# Antibody substitutions at the surface of RimM

The antibody Fv described here covered a patch of strands and loops on ribosome maturation factor RimM from Thermosipho melanesiensis. The patch combined largely hydrophobic strands, a charged loop and the acidic end of the chain.

Target sequence: MIKTLHELLKDKVPIAVLGKTHGLNGELRLFPLTNMPEVIESLEEVFIYNEKVKKLLIGRIIHMSLANGYYIVKFRGIDTLNDAKKFVGSTLYIEKSRLPILSSDEYYFYEVIGMKVYDEKGIFLGNIDEVIQTGSNDVFVINKDTKDEILIPVIKEYVLQIDKKSNKIVVKLPEWLD

Starting design: VH: QVQLQESGPGLVKPSETLSLTCTVSGFSNSDYALHWVRQAPGKGLEWLGVISRSGKTRYNTPFTSRLTISVDTSKNQFSLKLSSVTAADTAVYYCARGIHYSITHWGQGTLVTVSS VL: EIVLTQSPDFQSVTPKEKVTITCRASQSGYALVHWYQQKPDQSPKLLIKHNKGLLSGIPSRFSGSGSGTDFTLTINSLEAEDAATYYCQQGSDPSLTFGQGTKLEIK

Folding the sequences together gives this model.
């Protein structure tokens, strides 16, 4: 039986993306997708997915260092520049069970992706497709790249409730988005 | 296919009202925010204003007293009126379609010259 | 009102070089920055929305980054067809503003 990508990733979460190669010895730049640096810094074994290869591989991290705005990572068995080039643009995943448990007023980005969003009258607005970090607050992107796209700053004025158990978010729309 | 096309006179006399129409096709006027943007020769882009999906208008501050944006849904058109023009209003005028934070589709632009 | 100041105003570049254009907002906020390309005698074309979201059909050599008040557009390996004027733009209630533009020419 051939498993779909959805079935292979069902119990996994995206935690980083591999960027450009670094150096000549197979190192790669790593950009976190999680807001928790300790998750990234404790990584040992990850699942690697690249759209070009269309395979989910297991990678073992043997070295990681913090650079300015990203990490430099070394995988076992990726030893040359040419080897590393094959993995540029790959997404790294881990099993959900490996994530730390957060307090009730915190969230991982993966927890809110796909959640249903309603206004304060209960009208369905769409789903969270992306969370953008801006340096002051997160921004929820609802219905990304459609005519119904909505951006909501994650501040108390606009995000009224995040209910992880009910998989829903209640918002107040900014005035001119009507 | 999404298309926006500006139309109107290419020459307007000082102190008169500049009037442009944008004819749209491939989408409903009521589904998107509709913008006017202009560009003086050799200069940058200047946002003039927007009409929202619900018909609410917002104008760039320098134009609040002179600018009117309106929509005619029965004709798939929206329009710009800019009163009391001067030579400083000479520009290429673009109509455009967007979502509140970005402008995704642009007309080809029409040059309007303000001259005696 | 938020003023966007781009740097440089103009740059002459050779093909294959990395080009970085900066956009600085006059105040911090939650508004996001978008980037447009305008070739001579053409309408603007949206390249990047929401700081770093590359639109479908735009070459991967283009990338956006930044947050707060400082944003960048990067062309990692310039092609001759990239000669154009580039604008950053922000939108927040009640208004949208554009940067003054950055003109790139091929050396």
């Amino acid at each position: 039986m051939i498993k779909t990508l959805h079935e292979l990733l069902k119990d996994k979460v995206p935690i980083a993306v591999l960027g450009k190669t670094h150096g000549l010895n197979g190192e790669l730049r790593l950009f976190p997708l999680t807001n928790m640096p300790e998750v990234i810094e404790s990584l040992e074994e990850v699942f690697i997915y690249n759209e070009k290869v269309k395979k989910l591989l297991i990678g073992r991290i043997i070295h990681m260092s913090l650079a300015n705005g990203y990490y430099i990572v070394k995988f076992r068995g990726i030893d040359t520049l040419n080897d590393a080039k094959k993995f540029v643009g790959s997404t790294l995943y881990i099993e959900k069970s490996r994530l730390p448990i957060l307090s009730s007023d915190e969230y991982y980005f993966y927890e809110v992706i796909g959640m249903k969003v309603y206004d304060e009258k209960g009208i369905f607005l769409g789903n969270i497709d992306e969370v953008i970090q801006t340096g002051s607050n997160d921004v929820f992107v609802i219905n990304k790249d459609t005519k119904d796209e909505i951006l909501i700053p994650v501040i108390k004025e606009y995000v009224l409730q995040i209910d992880k158990k009910s998989n829903k978010i209640v918002v107040k729309l900014p005035e001119w988005l009507d | 296919q999404v298309q926006l096309q500006e139309s109107g006179p290419g020459l307007v006399k000082p102190s008169e009202t500049l009037s442009l129409t944008c004819t749209v096709s491939g989408f409903s006027n009521s589904d998107y925010a509709l913008h006017w943007v202009r560009q003086a020769p050799g200069k940058g882009l200047e946002w003039l204003g927007v009409i929202s999906r619900s018909g609410k208008t917002r104008y760039n501050t320098p134009f609040t007293s002179r600018l009117t944006i309106s929509v005619d849904t029965s004709k798939n058109q929206f329009s710009l009126k800019l009163s009391s023009v001067t030579a400083a209003d000479t520009a290429v005028y673009y109509c455009a379609r967007g979502i509140h934070y970005s402008i995704t589709h642009w007309g080809q632009g029409t040059l309007v010259t303000v001259s005696s | 009102e938020i003023v966007l100041t781009q740097s440089p105003d103009f740059q002459s570049v050779t093909p294959k070089e990395k080009v970085t254009i900066t956009c600085r907002a006059s105040q911090s906020g939650y508004a996001l920055v978008h980037w447009y390309q305008q070739k001579p005698d053409q309408s603007p074309k949206l390249l990047i929305k929401h700081n770093k979201g590359l639109l479908s059909g735009i070459p991967s050599r283009f990338s956006g980054s930044g947050s707060g008040t400082d944003f960048t557009l990067t062309i990692n390996s310039l092609e001759a067809e990239d000669a154009a004027t580039y604008y950053c733009q922000q939108g927040s209630d009640p208004s949208l503003t554009f940067g003054q533009g950055t003109k790139l020419e091929i050396k």

All structures and binding outcomes were computed, and none was tested by experiment. Numbering is sequential along each chain and follows no antibody scheme. Binder residues carry VH or VL, and all others belong to RimM. Each step was compared with the baseline, the best design up to that point.

Step 1. VH Y32->R + VL Y30->T + VL N51->S replaced tyrosines resting on K147 and P153, respectively, and an asparagine grazing I132. The change seemed to hurt predicted binding badly, and the start remained the baseline. No reliable pose emerged. Losing both rings and placing arginine beside a lysine were plausible causes, but their effects could not be separated.

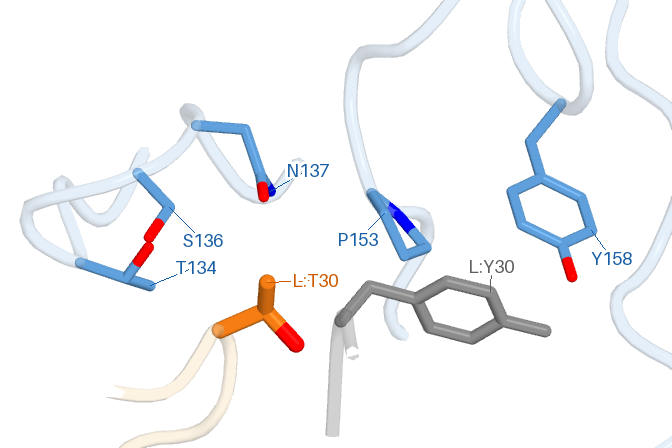
VL Y30->T is shown with the old side chain gray, the new one orange, and target residues T134, S136, N137, P153 and Y158 blue. Only one of the repeated predictions is pictured each time, with dashes for its possible hydrogen bonds; a bond that most other predictions lack is treated as absent in the text.

Step 2. VL P94->G altered a CDR-L3 residue with no lasting target contact. The verdict was improved predicted binding, and the variant became the baseline. Glycine made no steady contact either, but VL Y30 now reached V139. Removing proline's backbone constraint may have let neighbouring loops settle differently.

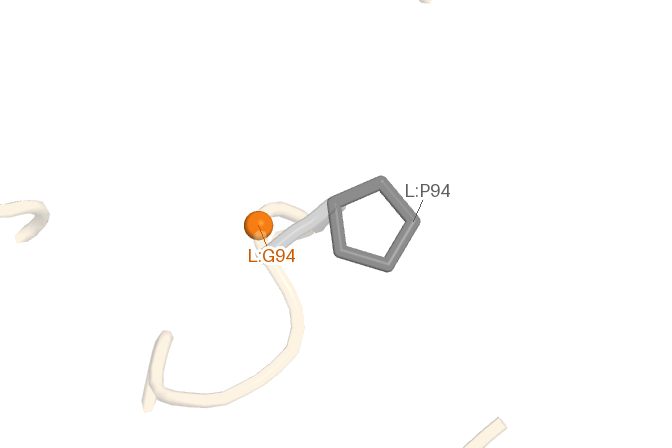
VL P94->G is shown with no target residue near enough to draw.

Step 3. VH D31->N + VH Y32->L + VH A33->S changed CDR-H1, where the aspartate and tyrosine lay against K147 and the alanine had no regular partner. Modelled recognition of the target was far poorer, and the baseline stood. The variant could not be placed with confidence, perhaps because the lysine lost both a nearby negative charge and an aromatic surface.

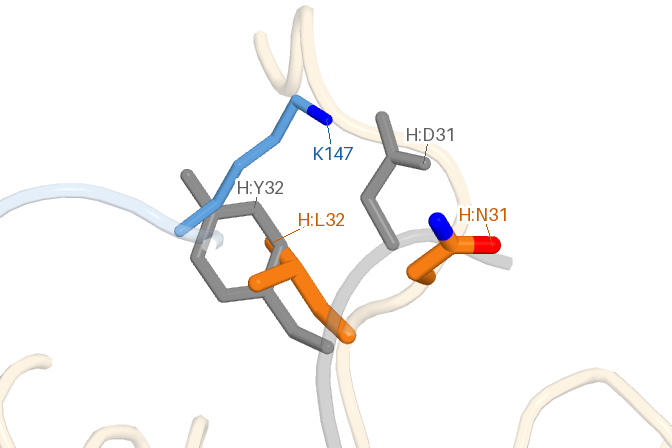
VH D31->N + VH Y32->L appear beside K147, with the variant laid onto the earlier pose.

Step 4. VH H100->F replaced a CDR-H3 histidine that touched E149, I150, L151 and L177 and hydrogen-bonded to the backbone of E149 and I150. The prediction was no real gain or loss, so histidine stayed. Phenylalanine lay against W176 and L177, VH Y101 reached L151, and VL Y30 left V139. New hydrophobic packing may have offset the lost hydrogen bonds.

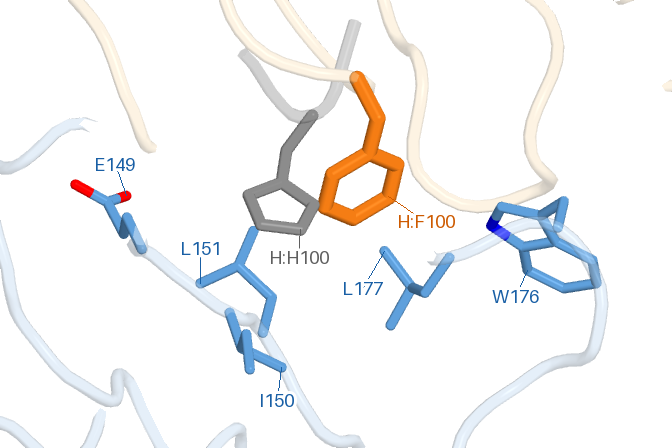
VH H100->F is shown among E149, I150, L151, W176 and L177.

Step 5. VH D31->S changed only the CDR-H1 aspartate beside K147. The substitution seemed to hurt predicted binding severely and was not kept. No dependable pose was found, but the result suggested that a small, neutral side chain could not replace a negative charge next to this lysine.

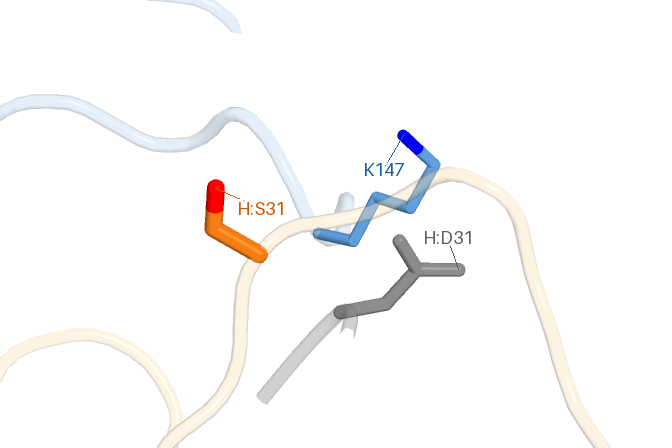
VH D31->S appears beside K147, with the variant laid onto the earlier pose.

Step 6. VL A31->G + VL L32->I altered CDR-L1, where alanine brushed T134 and leucine rested on I132. The verdict was greatly improved predicted binding, and both substitutions entered the baseline. Glycine still only brushed T134, while isoleucine contacted I132, T134 and V139. VH H100 traded E149 and I150 for W176, and VH Y101 gained contact with I150 and a hydrogen bond to the L151 backbone. A closer fit against the strands probably helped, though neither substitution could be credited alone.

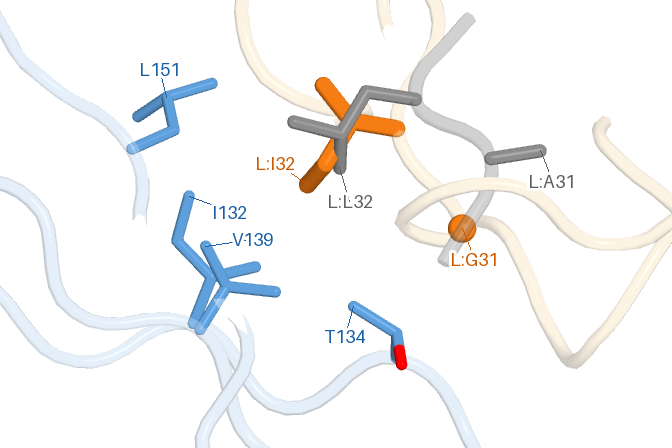
VL A31->G + VL L32->I are shown with I132, T134, V139 and L151.

Step 7. VH D31->N exchanged the aspartate against K147 for its amide counterpart. Modelled recognition was much poorer, and aspartate stayed. There was no trustworthy pose to inspect. Because asparagine roughly preserves aspartate's shape, this result and step 5 together pointed to charge as the likely requirement.

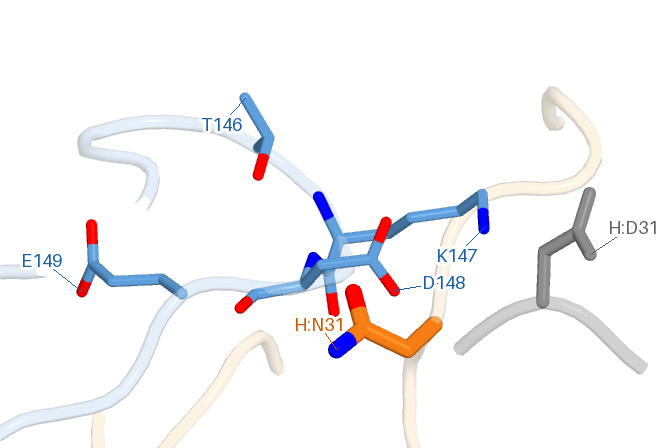
VH D31->N appears near T146, K147, D148 and E149, with the variant laid onto the earlier pose.

Step 8. VH D31->S + VH I99->L + VH Y101->F changed the same aspartate and two CDR-H3 residues. The isoleucine had touched E149, while the tyrosine had contacted I150, L151 and W176 and bonded to the L151 backbone. The variant was dropped, being predicted to bind far worse. In a shifted pose, serine met L177 and D178, leucine only skimmed the target, and phenylalanine lay on P153. VH R53 also lost its salt bridge with D148. Given step 5, losing the aspartate might have sufficed.

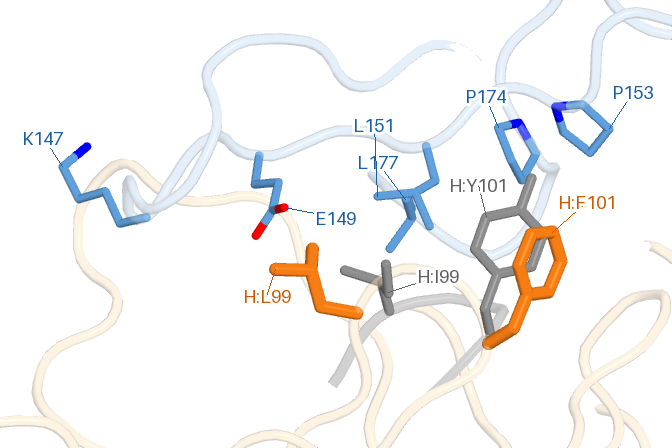
VH I99->L + VH Y101->F appear with K147, E149, L151, P153, P174 and L177, with the old binder laid onto the new pose.

Step 9. VH S54->H + VL K49->F + VL H50->N replaced three polar residues. The CDR-H2 serine had hydrogen-bonded to D178, and the framework lysine had formed salt bridges with D145 and E149. The CDR-L2 histidine had bonded to E149 and touched I132, V141 and L151. The change seemed to hurt computed binding greatly and was discarded. No convincing pose remained, possibly because several target acids lost their partners at once.

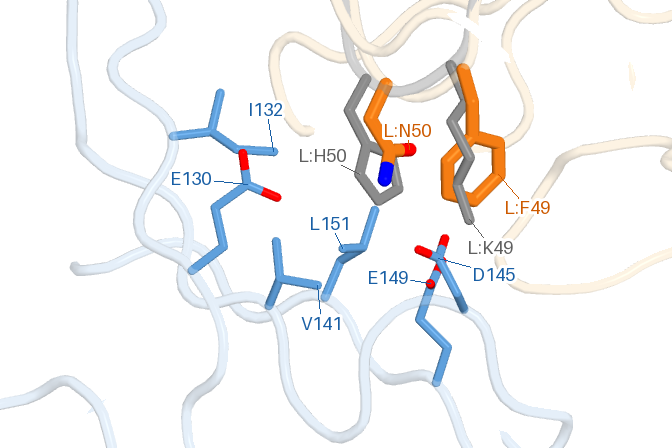
VL K49->F + VL H50->N appear with E130, I132, V141, D145, E149 and L151, with the variant laid onto the earlier pose.

Step 10. VH A33->D + VH S102->Y + VL D93->S changed two VH residues lacking steady contacts and a CDR-L3 aspartate grazing W176. The verdict was improved predicted binding, and all three were carried forward. The new CDR-H3 tyrosine lay against E149 and hydrogen-bonded to it, while VH I99 moved from E149 to K147. VL S93 still only grazed W176, and VH D33 sat near the similarly charged D178. The tyrosine's contacts may have outweighed that repulsion, but no variant isolated it.

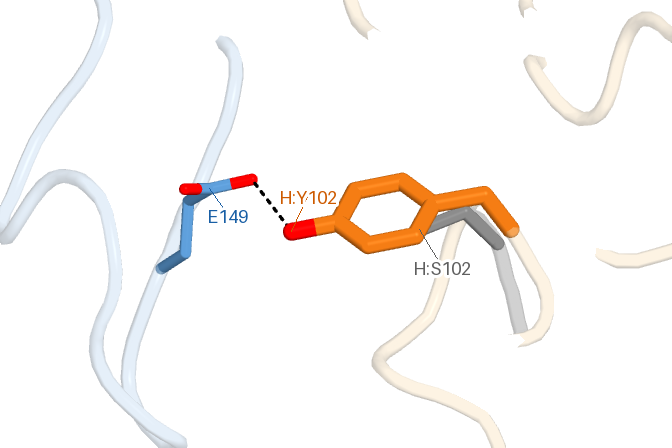
VH S102->Y is shown beside E149.

Step 11. VH R53->W replaced a CDR-H2 arginine that hydrogen-bonded to the K147 backbone. Modelled recognition was poorer, so arginine stayed. Tryptophan found no lasting contact, and VH S52 and VH S54 lost their hydrogen bonds to D178. The bulky ring probably suited this polar edge poorly and unsettled the loop.

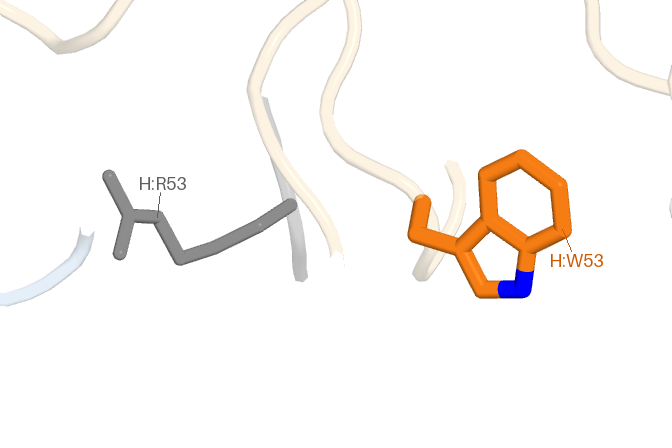
VH R53->W is shown with the old binder laid onto the new pose and no target residue near enough to draw.

Step 12. VH Y32->D + VH Y101->R replaced the tyrosine on K147 and the one spanning I150, L151 and W176. This variant was dropped, with far worse predicted binding. Aspartate scarcely reached K147, while arginine touched W176 and bonded to the E175 backbone instead of that of L151. The new charges apparently could not make up for the lost aromatic packing.

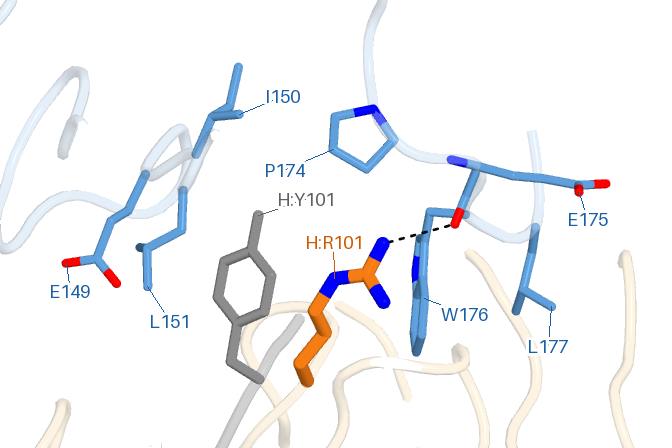
VH Y101->R is shown among E149, I150, L151, P174, E175, W176 and L177.

Step 13. VH Y101->F removed only the hydroxyl from the tyrosine that bonded to the L151 backbone and touched I150, L151 and W176. The change seemed to hurt predicted binding, and tyrosine stayed. Phenylalanine merely brushed L177, while W176 met VH V50, VH S52 and VH K56. The hydrogen bond had probably held the ring in place.

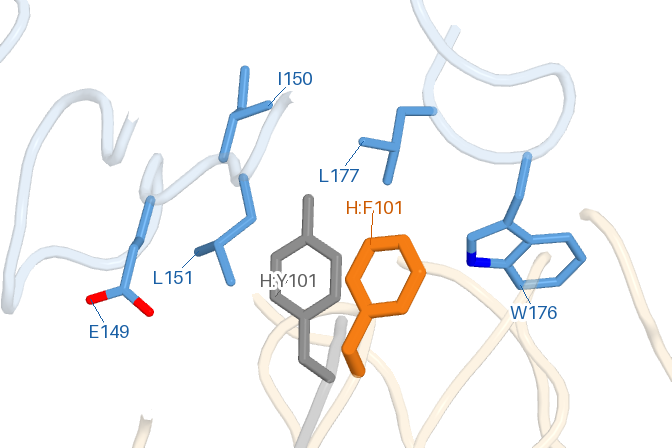
VH Y101->F is shown among E149, I150, L151, W176 and L177.

Step 14. VH S54->N + VH Y101->R replaced the serine bonded to D178 and the tyrosine bonded to L151. Modelled recognition was poorer, and the baseline stood. Asparagine only grazed D178, and arginine made glancing contact with P174 and L177. As in step 12, arginine seemed unable to reproduce tyrosine's fit against the strand, though it was never tested alone.

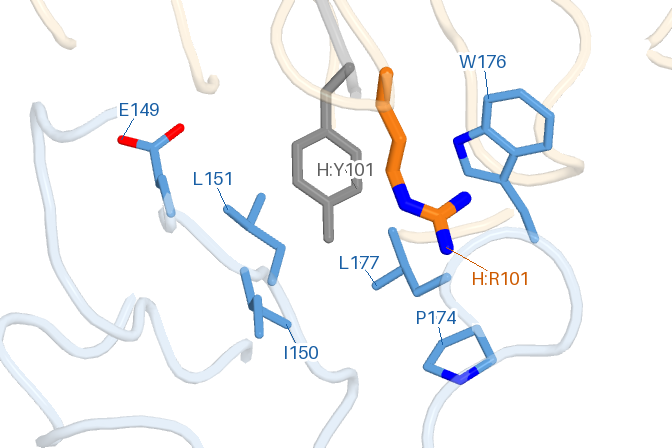
VH Y101->R is shown among E149, I150, L151, P174, W176 and L177.

The best design overall came from step 10 and carried VH A33->D + VH S102->Y + VL A31->G + VL L32->I + VL D93->S + VL P94->G. It had a confidently modelled interface and was predicted to bind far better than the start.

Final design: VH: QVQLQESGPGLVKPSETLSLTCTVSGFSNSDYDLHWVRQAPGKGLEWLGVISRSGKTRYNTPFTSRLTISVDTSKNQFSLKLSSVTAADTAVYYCARGIHYYITHWGQGTLVTVSS VL: EIVLTQSPDFQSVTPKEKVTITCRASQSGYGIVHWYQQKPDQSPKLLIKHNKGLLSGIPSRFSGSGSGTDFTLTINSLEAEDAATYYCQQGSSGSLTFGQGTKLEIK

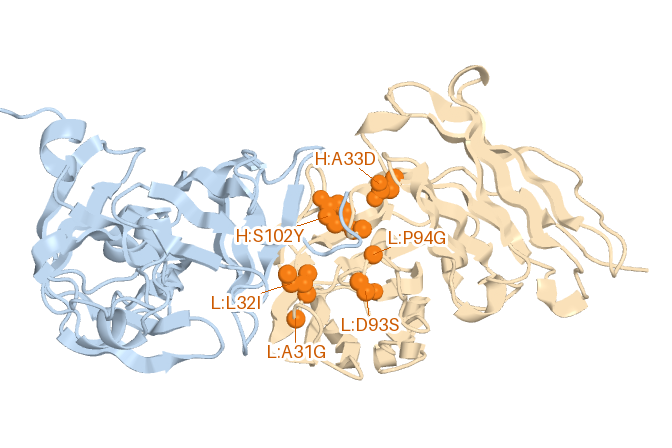
The whole final complex is shown with the target pale blue, the binder pale orange, and side chains differing from the start as orange spheres.

At RimM's charged loop, the predictions favored complementary charges. Aspartate at VH 31 formed a salt bridge with K147 in the final model, flanked by VH Y32 and VH R53, while VL K49 paired with D145 and the nearby E149. Along the strands, they favored tyrosine at VH 101, apparently for both its ring and its bond to the L151 backbone. The preferred combinations also put VL I32 on V139, VL Y30 on P153, and hydrogen bonds from VH Y102 and VL H50 on E149. At the chain's end, the small hydroxyl side chains of VH S52 and VH S54 met D178, and VH 100 accepted histidine or phenylalanine. Away from direct contact, glycine was preferred to proline at VL 94. The predictions argued against neutralizing VH D31, putting tryptophan at VH 53, or replacing VH Y101, even with phenylalanine.